Substitutions in an antibody Fv against a metallo-beta-lactamase domain protein

The target, a metallo-beta-lactamase domain-containing protein from Bacillota: MEIIKRPLGLYKANCYVLKEDNQSLIIDPGFHSKHIIEMVGDSTPLAVLLTHGHCDHVSALDEICEYYNIPAYLHEGDHELLQLIRRRPSVYKKKMFTQCIPLQEGILIIDPFHIRVYHTPGHSAGSVCFEIEGHLFTGDTIFKQNVGNSDNYNGDAEDLHKSLCKILELDDALLVEPGHKDSTILGDEKNFIKNLHI

The starting Fv: VH: QVQLQQSGAELVKPGASVKLSCTPSGFSLNKYNIQWVKQRPEQGLEWIGRIIPRYDLIKYDPKFQGKATITADTSSNTAYLQLSSLTSEDTAVYYCASSPLSEDFPWAMEYWGQGTTVTVSS VL: DIEMTQSPSSLGVSVGEKVTMSCKSSQNLYFQYRNKNQLAWYQQKPGQSPKLLIYWASTRYSGVPDRFTGTGSGTDFTLTISSVKAEDLAVYYCQQSLTPLLTFGAGTKLELK

In silico complex, binder last:
């Protein structure tokens, strides 16, 4: 599986395009739909996967879904965040928002991709992590030597704590692909996470 | 009622360029896509490409890459098809077609203009 | 690129006859997200612009008579006219919308015998 990563927009949110057998998945289309289209290239995108519903991870969602005529997946805990974006005057004029398929914790199969979805609320109510072929796409729940802020709208510090405990039980060998900044190895982050006061 | 008004017939010489227009009435380009379709005399429909004017996103059929240029001007509420380096193969009727930016009609062509005849003759 | 193959290229009919025409795609047009096949049918009468008849393979567009029925799934699709009227004499095109690169079939011409 090939992974293309590009930090996009003012907040440098990581957009990922995963490619296998000339088919692709798009994770967190934050900004600059034309750059995302370049990342997709000649591959056939099957879906958009959203780690959570904050604007820096979703602002090119409608463009990408309309351009490719593909669905998007988002945990229902964050569907309200997309509605808030649509109510802004500038977003209202572009608004024929993609209706996202509700993500559920467990296995999601979009052949050839086999995805394990973990519900990891805390940064937002609908935050999830995706495990695909030894990579863990953590959105804004875990970063290299940091964790997500739980003080935002629909965030919760107790939920974040429980979610981090769940992640600590995962395979040390998983490659963490965060919503911002550099990749890391989950095993390298576990001591940092264990020592947090949250 | 939604209508697509296209510019009038064009008689042009080989090697020239032509710019065709498509102006919707009853809706804003920011809420619709515009697609262009070619039909040669006594022949079938060929999809040229599509623009999503709200996002300035364009897709062309590879056969028309370099031949066709699709643009839109949201201030005049008009979409354009420019054809360059015209040959006799470009003699055709050119249609614009549209559908709302809606999950109900993904890329089906709900509304059609009347067509613009382009004749390339020496 | 998804190729669309229509057959027959032309079909002679009498008013009142039932007719069927075929559209085959080089790829499966089933879109799991919508649980629909991404195929449309258009009618083009002589001297007129095309008109949308059917979308999602089997859903009639508003105002289309009940005598027009789309069926099929995957790669094989059929348009049926249960009792042809003189006003149905036209060329019929199928079109796939599964990918951003849209393609039409070559058309089936319906002619009076």
């Amino acid at each position: 599986m090939e992974i293309i990563k590009r930090p996009l927009g003012l907040y440098k949110a990581n957009c990922y395009v995963l490619k296998e057998d000339n088919q692709s998945l798009i994770i967190d289309p934050g900004f600059h739909s034309k750059h995302i289209i370049e990342m997709v290239g000649d591959s056939t995108p099957l879906a958009v996967l959203l780690t959570h519903g904050h604007c820096d991870h979703v602002s090119a969602l409608d463009e990408i879904c309309e351009y490719y005529n593909i669905p998007a997946y988002l945990h229902e805990g964050d569907h309200e965040l997309l509605q808030l974006i649509r109510r802004r005057p500038s977003v209202y004029k572009k608004k024929m928002f993609t209706q996202c398929i509700p993500l559920q914790e467990g296995i999601l199969i979009i052949d050839p991709f086999h995805i394990r979805v973990y519900h990891t609320p805390g940064h937002s109510a609908g935050s999830v992590c995706f495990e695909i072929e030894g990579h863990l796409f953590t959105g804004d729940t875990i970063f290299k030597q940091n964790v997500g802020n739980s003080d935002n709208y629909n965030g919760d510090a107790e939920d974040l704590h429980k979610s981090l405990c769940k992640i600590l039980e995962l395979d040390d060998a998983l490659l963490v692909e965060p919503g911002h900044k550099d990749s890391t190895i989950l095993g390298d982050e576990k001591n940092f996470i264990k020592n947090l006061h949250i | 009622q939604v209508q697509l008004q296209q510019s009038g017939a064009e008689l042009v010489k080989p090697g020239a360029s032509v710019k065709l227009s498509c102006t919707p009435s009853g809706f804003s380009l920011n809420k619709y896509n515009i697609q262009w379709v070619k039909q040669r005399p006594e022949q079938g429909l060929e999809w040229i490409g599509r623009i999503i004017p709200r996002y300035d996103l364009i897709k062309y059929d590879p056969k028309f890459q370099g031949k066709a240029t699709i643009t839109a001007d949201t201030s005049s509420n008009t979409a354009y098809l420019q054809l360059s380096s015209l040959t006799s193969e470009d003699t055709a009727v050119y249609y614009c077609a549209s559908s709302p930016l809606s999950e109900d009609f993904p890329w089906a062509m709900e509304y059609w203009g009347q067509g613009t005849t382009v004749t390339v003759s020496s | 690129d998804i190729e669309m193959t229509q057959s027959p290229s032309s079909l002679g009919v009498s008013v009142g006859e039932k007719v069927t025409m075929s559209c085959k795609s080089s790829q499966n047009l089933y879109f799991q997200y919508r649980n629909k096949n991404q195929l449309a049918w258009y009618q083009q009468k002589p001297g007129q612009s095309p008109k949308l008849l059917i979308y999602w393979a089997s859903t009639r567009y508003s105002g289309v008579p009940d005598r027009f029925t789309g069926t099929g799934s995957g790669t094989d699709f059929t348009l049926t006219i249960s009792s042809v009227k003189a006003e149905d004499l036209a060329v019929y095109y199928c079109q796939q919308s599964l990918t951003p690169l849209l393609t039409f079939g070559a058309g089936t011409k319906l002619e009076l015998k």

The site comprised helical residues around K34 and from D62 to Y68, together with loop residues including N69, I70, P71, F97 and I101. At the outset, CDR-H2 lay against K34, E63, E66 and Y67, CDR-H3 reached E66 and N69, and CDR-L1 covered P71. Binder residues carry H: or L: for the heavy or light chain, target residues have no prefix, and numbering is sequential along each chain. All the complexes were modeled, so the structures and binding outcomes are predictions rather than measurements.

If H:Y55W+H:P106K were made, binding would probably be greatly improved. H:Y55 had packed on E63 and E66 and hydrogen-bonded to E66. The broader tryptophan gave up that bond but extended the packing to D62 and F97. In CDR-H3, H:P106 had only grazed N69, whereas lysine packed against it and formed a salt bridge with E66. Wider coverage and a complementary charge could both have helped. This mutant became the parent.

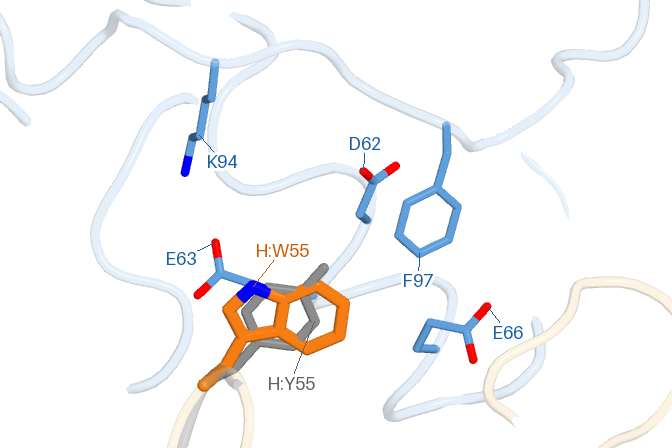
H:Y55W near D62, E63, E66 and F97, with the old side chain in gray, the new one in orange and target residues in blue. Here and below, any dashes link polar atoms that lie close in one sampled model; the text follows the consensus of the predictions, so the two can differ.

H:D56G+L:F31L likely disfavored complex formation, and strongly. H:D56 had held K34 through a salt bridge and a backbone hydrogen bond, but glycine scarcely reached it. In CDR-L1, leucine lost the phenylalanine's packing on I70 and P71 and merely brushed N69, although L:Y33 picked up I70. Either loss could have contributed, and the parent was kept.

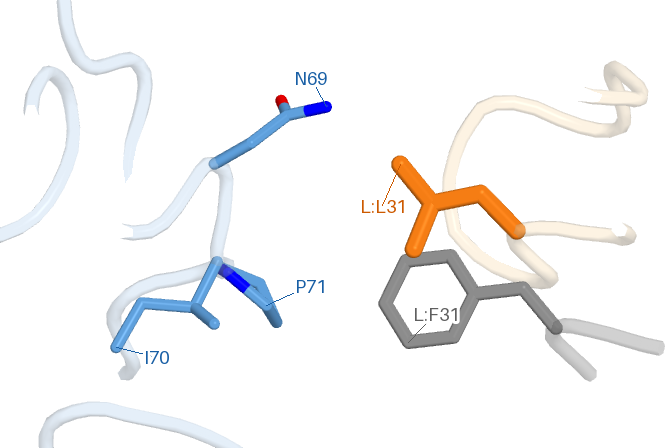
L:F31L near N69, I70 and P71.

It would seem that H:W107F+L:F31R left affinity higher in the model. The smaller ring at H:107 stayed on N69 but no longer packed on Y67. L:R31 traded packing on I70 and P71 for a hydrogen bond to the N69 backbone, while L:Q38 and the backbone of L:S97 also bonded to N69. An aromatic at L:31 was evidently dispensable, perhaps because this loop offered polar partners instead. Both substitutions were carried forward.

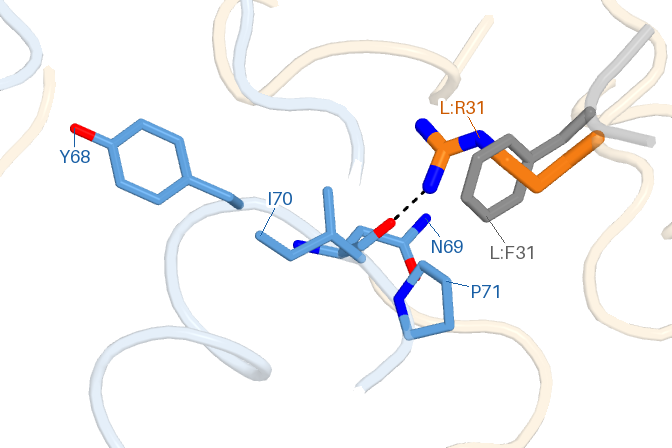
L:F31R near Y68, N69, I70 and P71.

L:Q38D+L:L98V yielded a binder predicted to grip more firmly than the parent. Aspartate preserved the glutamine's hydrogen bond to N69. In CDR-L3, valine exchanged a glancing contact with Y68 for one with N69, and H:F107 ceased to pack on N69. These contacts did not explain the gain, but the mutant became the new parent.

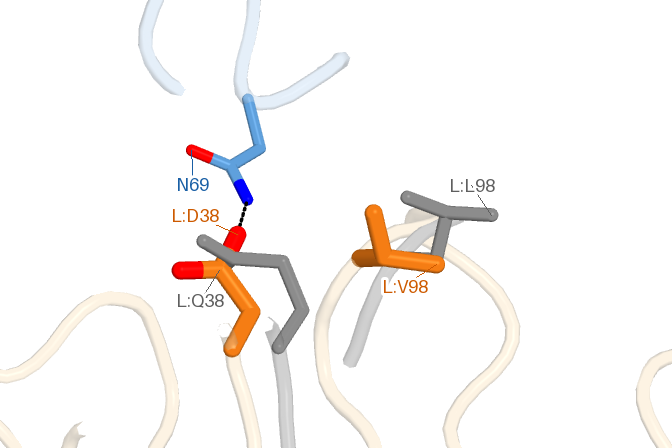
L:Q38D and L:L98V near N69.

The H:R54Y+H:S102A mutant came out as a weaker binder than the parent in the prediction. H:R54 had skimmed F97, and tyrosine instead hydrogen-bonded to the Y92 backbone. H:S102 had been marginal at E66, whereas alanine made a backbone hydrogen bond there and packed on F97. H:F107 also returned to N69. The added contacts gave no clear reason for the decline, and neither substitution was kept.

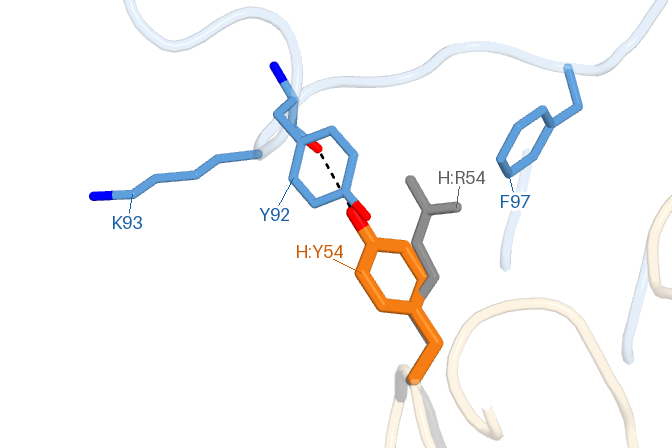
H:R54Y near Y92, K93 and F97.

Set against the parent, H:L57T+L:V98G was predicted to be far worse. H:L57 had rested on K34, E63 and Y67, while L:V98 lay at the edge of N69. The mutant could not be placed reliably on the target, so its contacts were unknown. Shorter, polar threonine may have filled the leucine's space poorly, or glycine may have loosened CDR-L3. The parent stood.

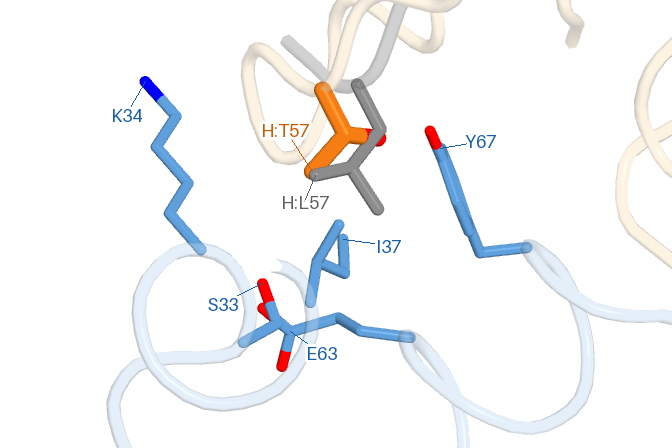
H:L57T near S33, K34, I37, E63 and Y67.

Were H:L101T+L:S97F made, binding would probably be compromised. H:L101 had lightly touched E66 and F97, and threonine both packed on and hydrogen-bonded to E66. Phenylalanine at L:97 lost the serine's backbone bond to N69 and found no lasting contact. H:I52, H:W55 and H:D104 gained interactions, but the H:K106 salt bridge to E66 disappeared, as did a hydrogen bond from L:R34 to N69. Those losses plausibly outweighed the gains, and the pair was dropped.

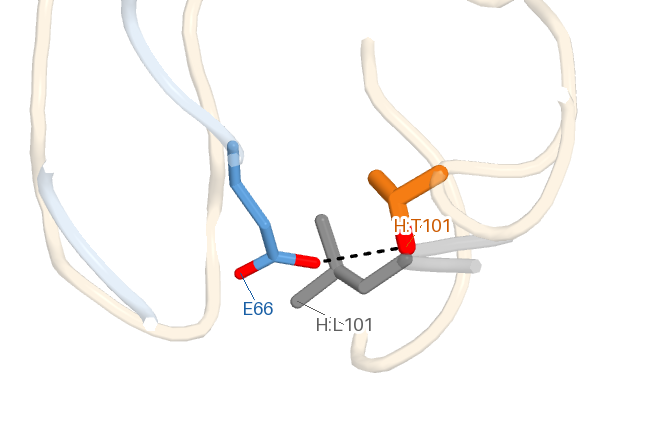
H:L101T near E66.

H:D56I alone likely disfavored complex formation. Isoleucine retained the backbone hydrogen bond to K34, and H:F107 regained its packing on N69, but the salt bridge was gone. Together with the earlier glycine mutant, this suggested that the negative charge facing K34 mattered. The aspartate stayed.

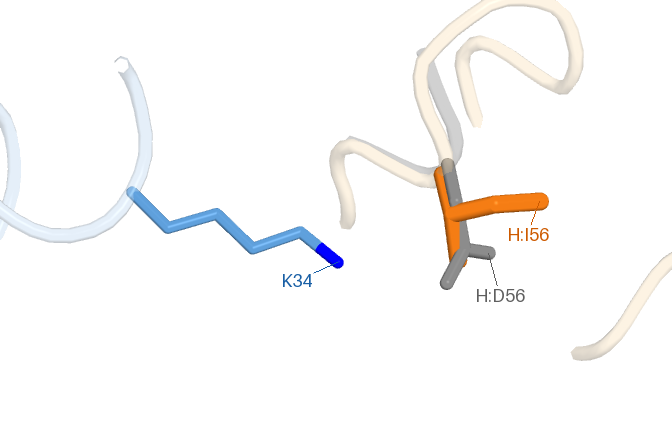
H:D56I near K34.

H:A108V+L:V98H appeared to lower the computed affinity. Neither alanine nor valine at H:108 engaged the target consistently, and histidine lost the faint contact of L:V98 with N69. H:F107 packed on N69, but L:R34 again lost its bond there. The larger side chains may have disturbed neighboring loops, and the parent was retained.

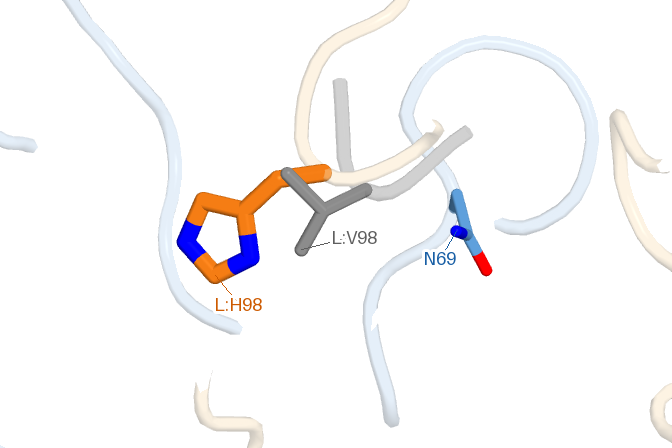
L:V98H near N69.

H:I58R gave a binder expected to hold the target about as firmly as the parent. A passing contact with Y67 became a hydrogen bond from the binder's backbone. That bond did not involve the arginine's charge, which seemingly had little to offer here. The substitution was not adopted.

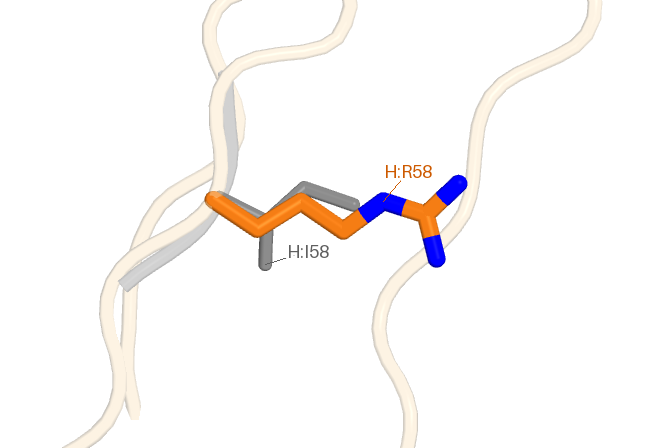
H:I58R, with no target residue close enough to be drawn.

The H:F107N mutant was modeled as neither appreciably stronger nor weaker. In the parent, the ring only skirted E66, Y67 and N69, and asparagine made no persistent contact. The ring therefore seemed to contribute little, although H:F107 remained in the parent.

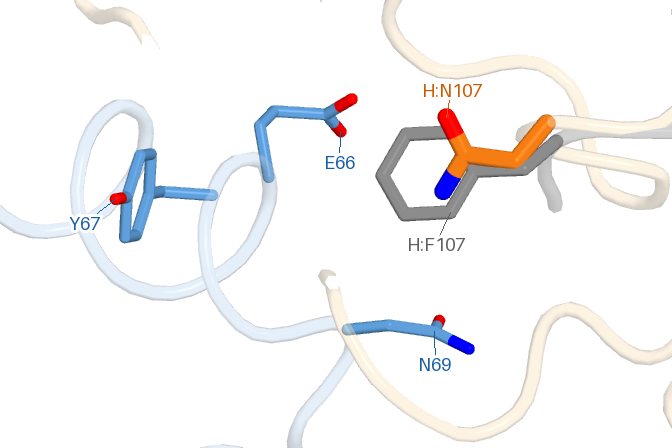
H:F107N near E66, Y67 and N69.

For H:F107N+L:S97Y, the prediction was roughly equivalent to the parent. Both new residues just brushed N69, and the L:S97 backbone bond was lost. Meanwhile, H:R50 bonded to the Y67 backbone, and H:S102 made a backbone bond to E66 and packed on F97, possibly compensating. Neither the L:S97 bond nor a small residue there appeared essential. The parent was unchanged.

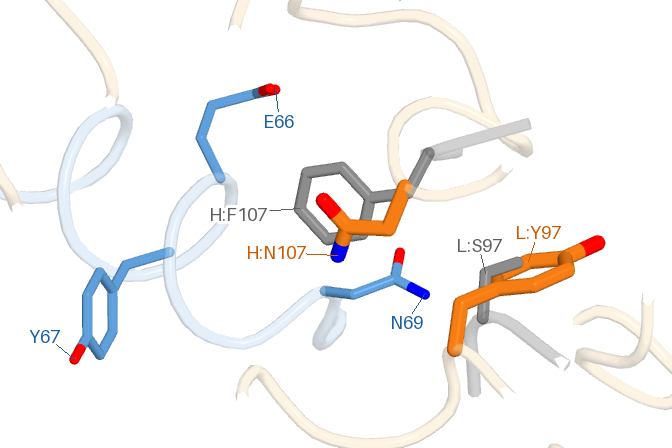
L:S97Y and H:F107N near E66, Y67 and N69.

If H:S102G were made, binding would probably improve. Where serine had hardly met E66, glycine formed a backbone hydrogen bond. That bond had also appeared with alanine and serine in paired mutants that brought no gain, so it may not have been the whole explanation. Glycine's freedom perhaps let CDR-H3 approach with less strain. This became the parent.

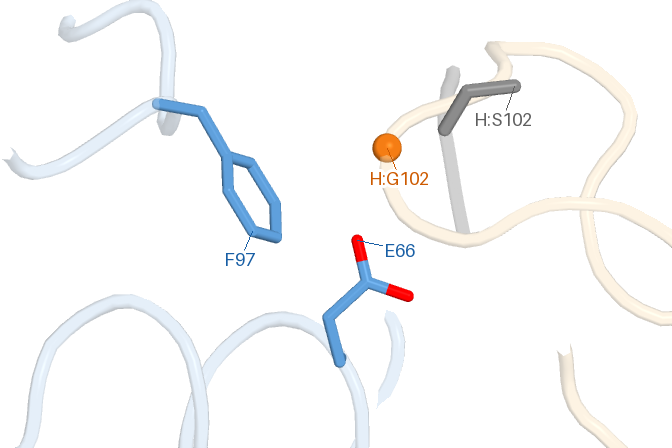
H:S102G near E66 and F97.

H:L101I likely left complex formation essentially unaffected. Leucine packed on E66, and isoleucine did the same while also reaching F97. The two similarly sized hydrophobic residues seemed interchangeable, and leucine was kept.

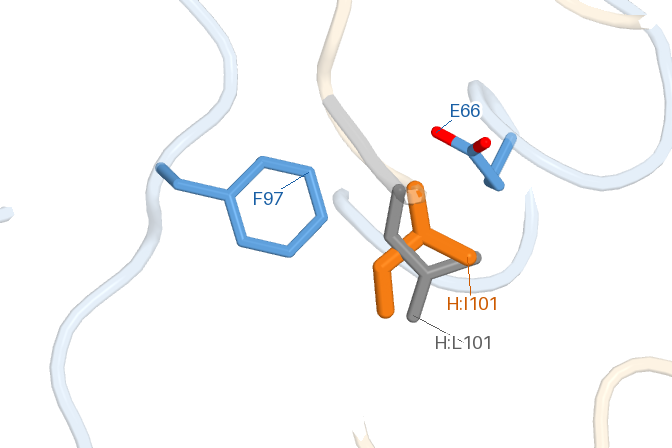
H:L101I near E66 and F97.

The best design thus carried H:Y55W+H:S102G+H:P106K+H:W107F+L:F31R+L:Q38D+L:L98V. It had a confidently modeled interface and was predicted to bind far better than the starting Fv.

Its sequence: VH: QVQLQQSGAELVKPGASVKLSCTPSGFSLNKYNIQWVKQRPEQGLEWIGRIIPRWDLIKYDPKFQGKATITADTSSNTAYLQLSSLTSEDTAVYYCASSPLGEDFKFAMEYWGQGTTVTVSS VL: DIEMTQSPSSLGVSVGEKVTMSCKSSQNLYRQYRNKNDLAWYQQKPGQSPKLLIYWASTRYSGVPDRFTGTGSGTDFTLTISSVKAEDLAVYYCQQSVTPLLTFGAGTKLELK

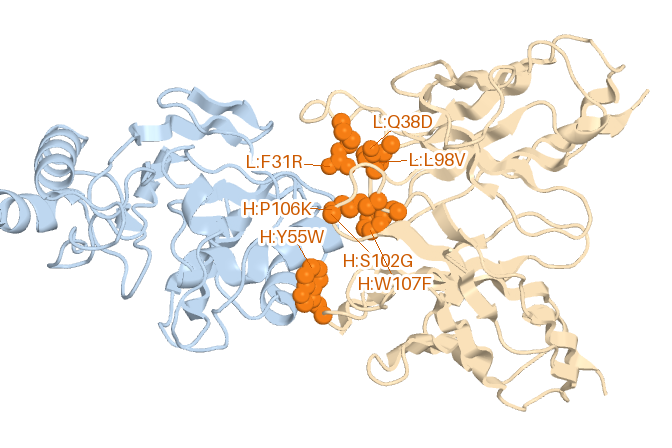
The whole final complex, with the target in pale blue, the binder in pale orange and side chains that differ from the start as orange spheres.

On the helical part of the site, the predictions favored an acid at H:56 facing K34 and glycine at H:102, whose backbone bonded to E66. They also favored a broad aromatic at H:55 over D62, E63, E66 and F97, together with lysine at H:106 pairing with E66. Leucine at H:57, against K34, E63 and Y67, looked worth preserving. On the loop side, the preferred arrangement surrounded N69 with hydrogen bonds from L:R31, L:R34, L:D38 and the L:S97 backbone, while L:Y33 covered P71 and I101. H:58, H:101 and H:107 tolerated conservative or even polar changes in the case of H:58 and H:107.

The predictions argued against removing the charge at H:56 or disrupting the H:K106 and L:R34 interactions. They also cautioned against threonine at H:57 and glycine or histidine at L:98, although these were tested only in pairs. Extra contacts alone did not reliably improve predicted binding.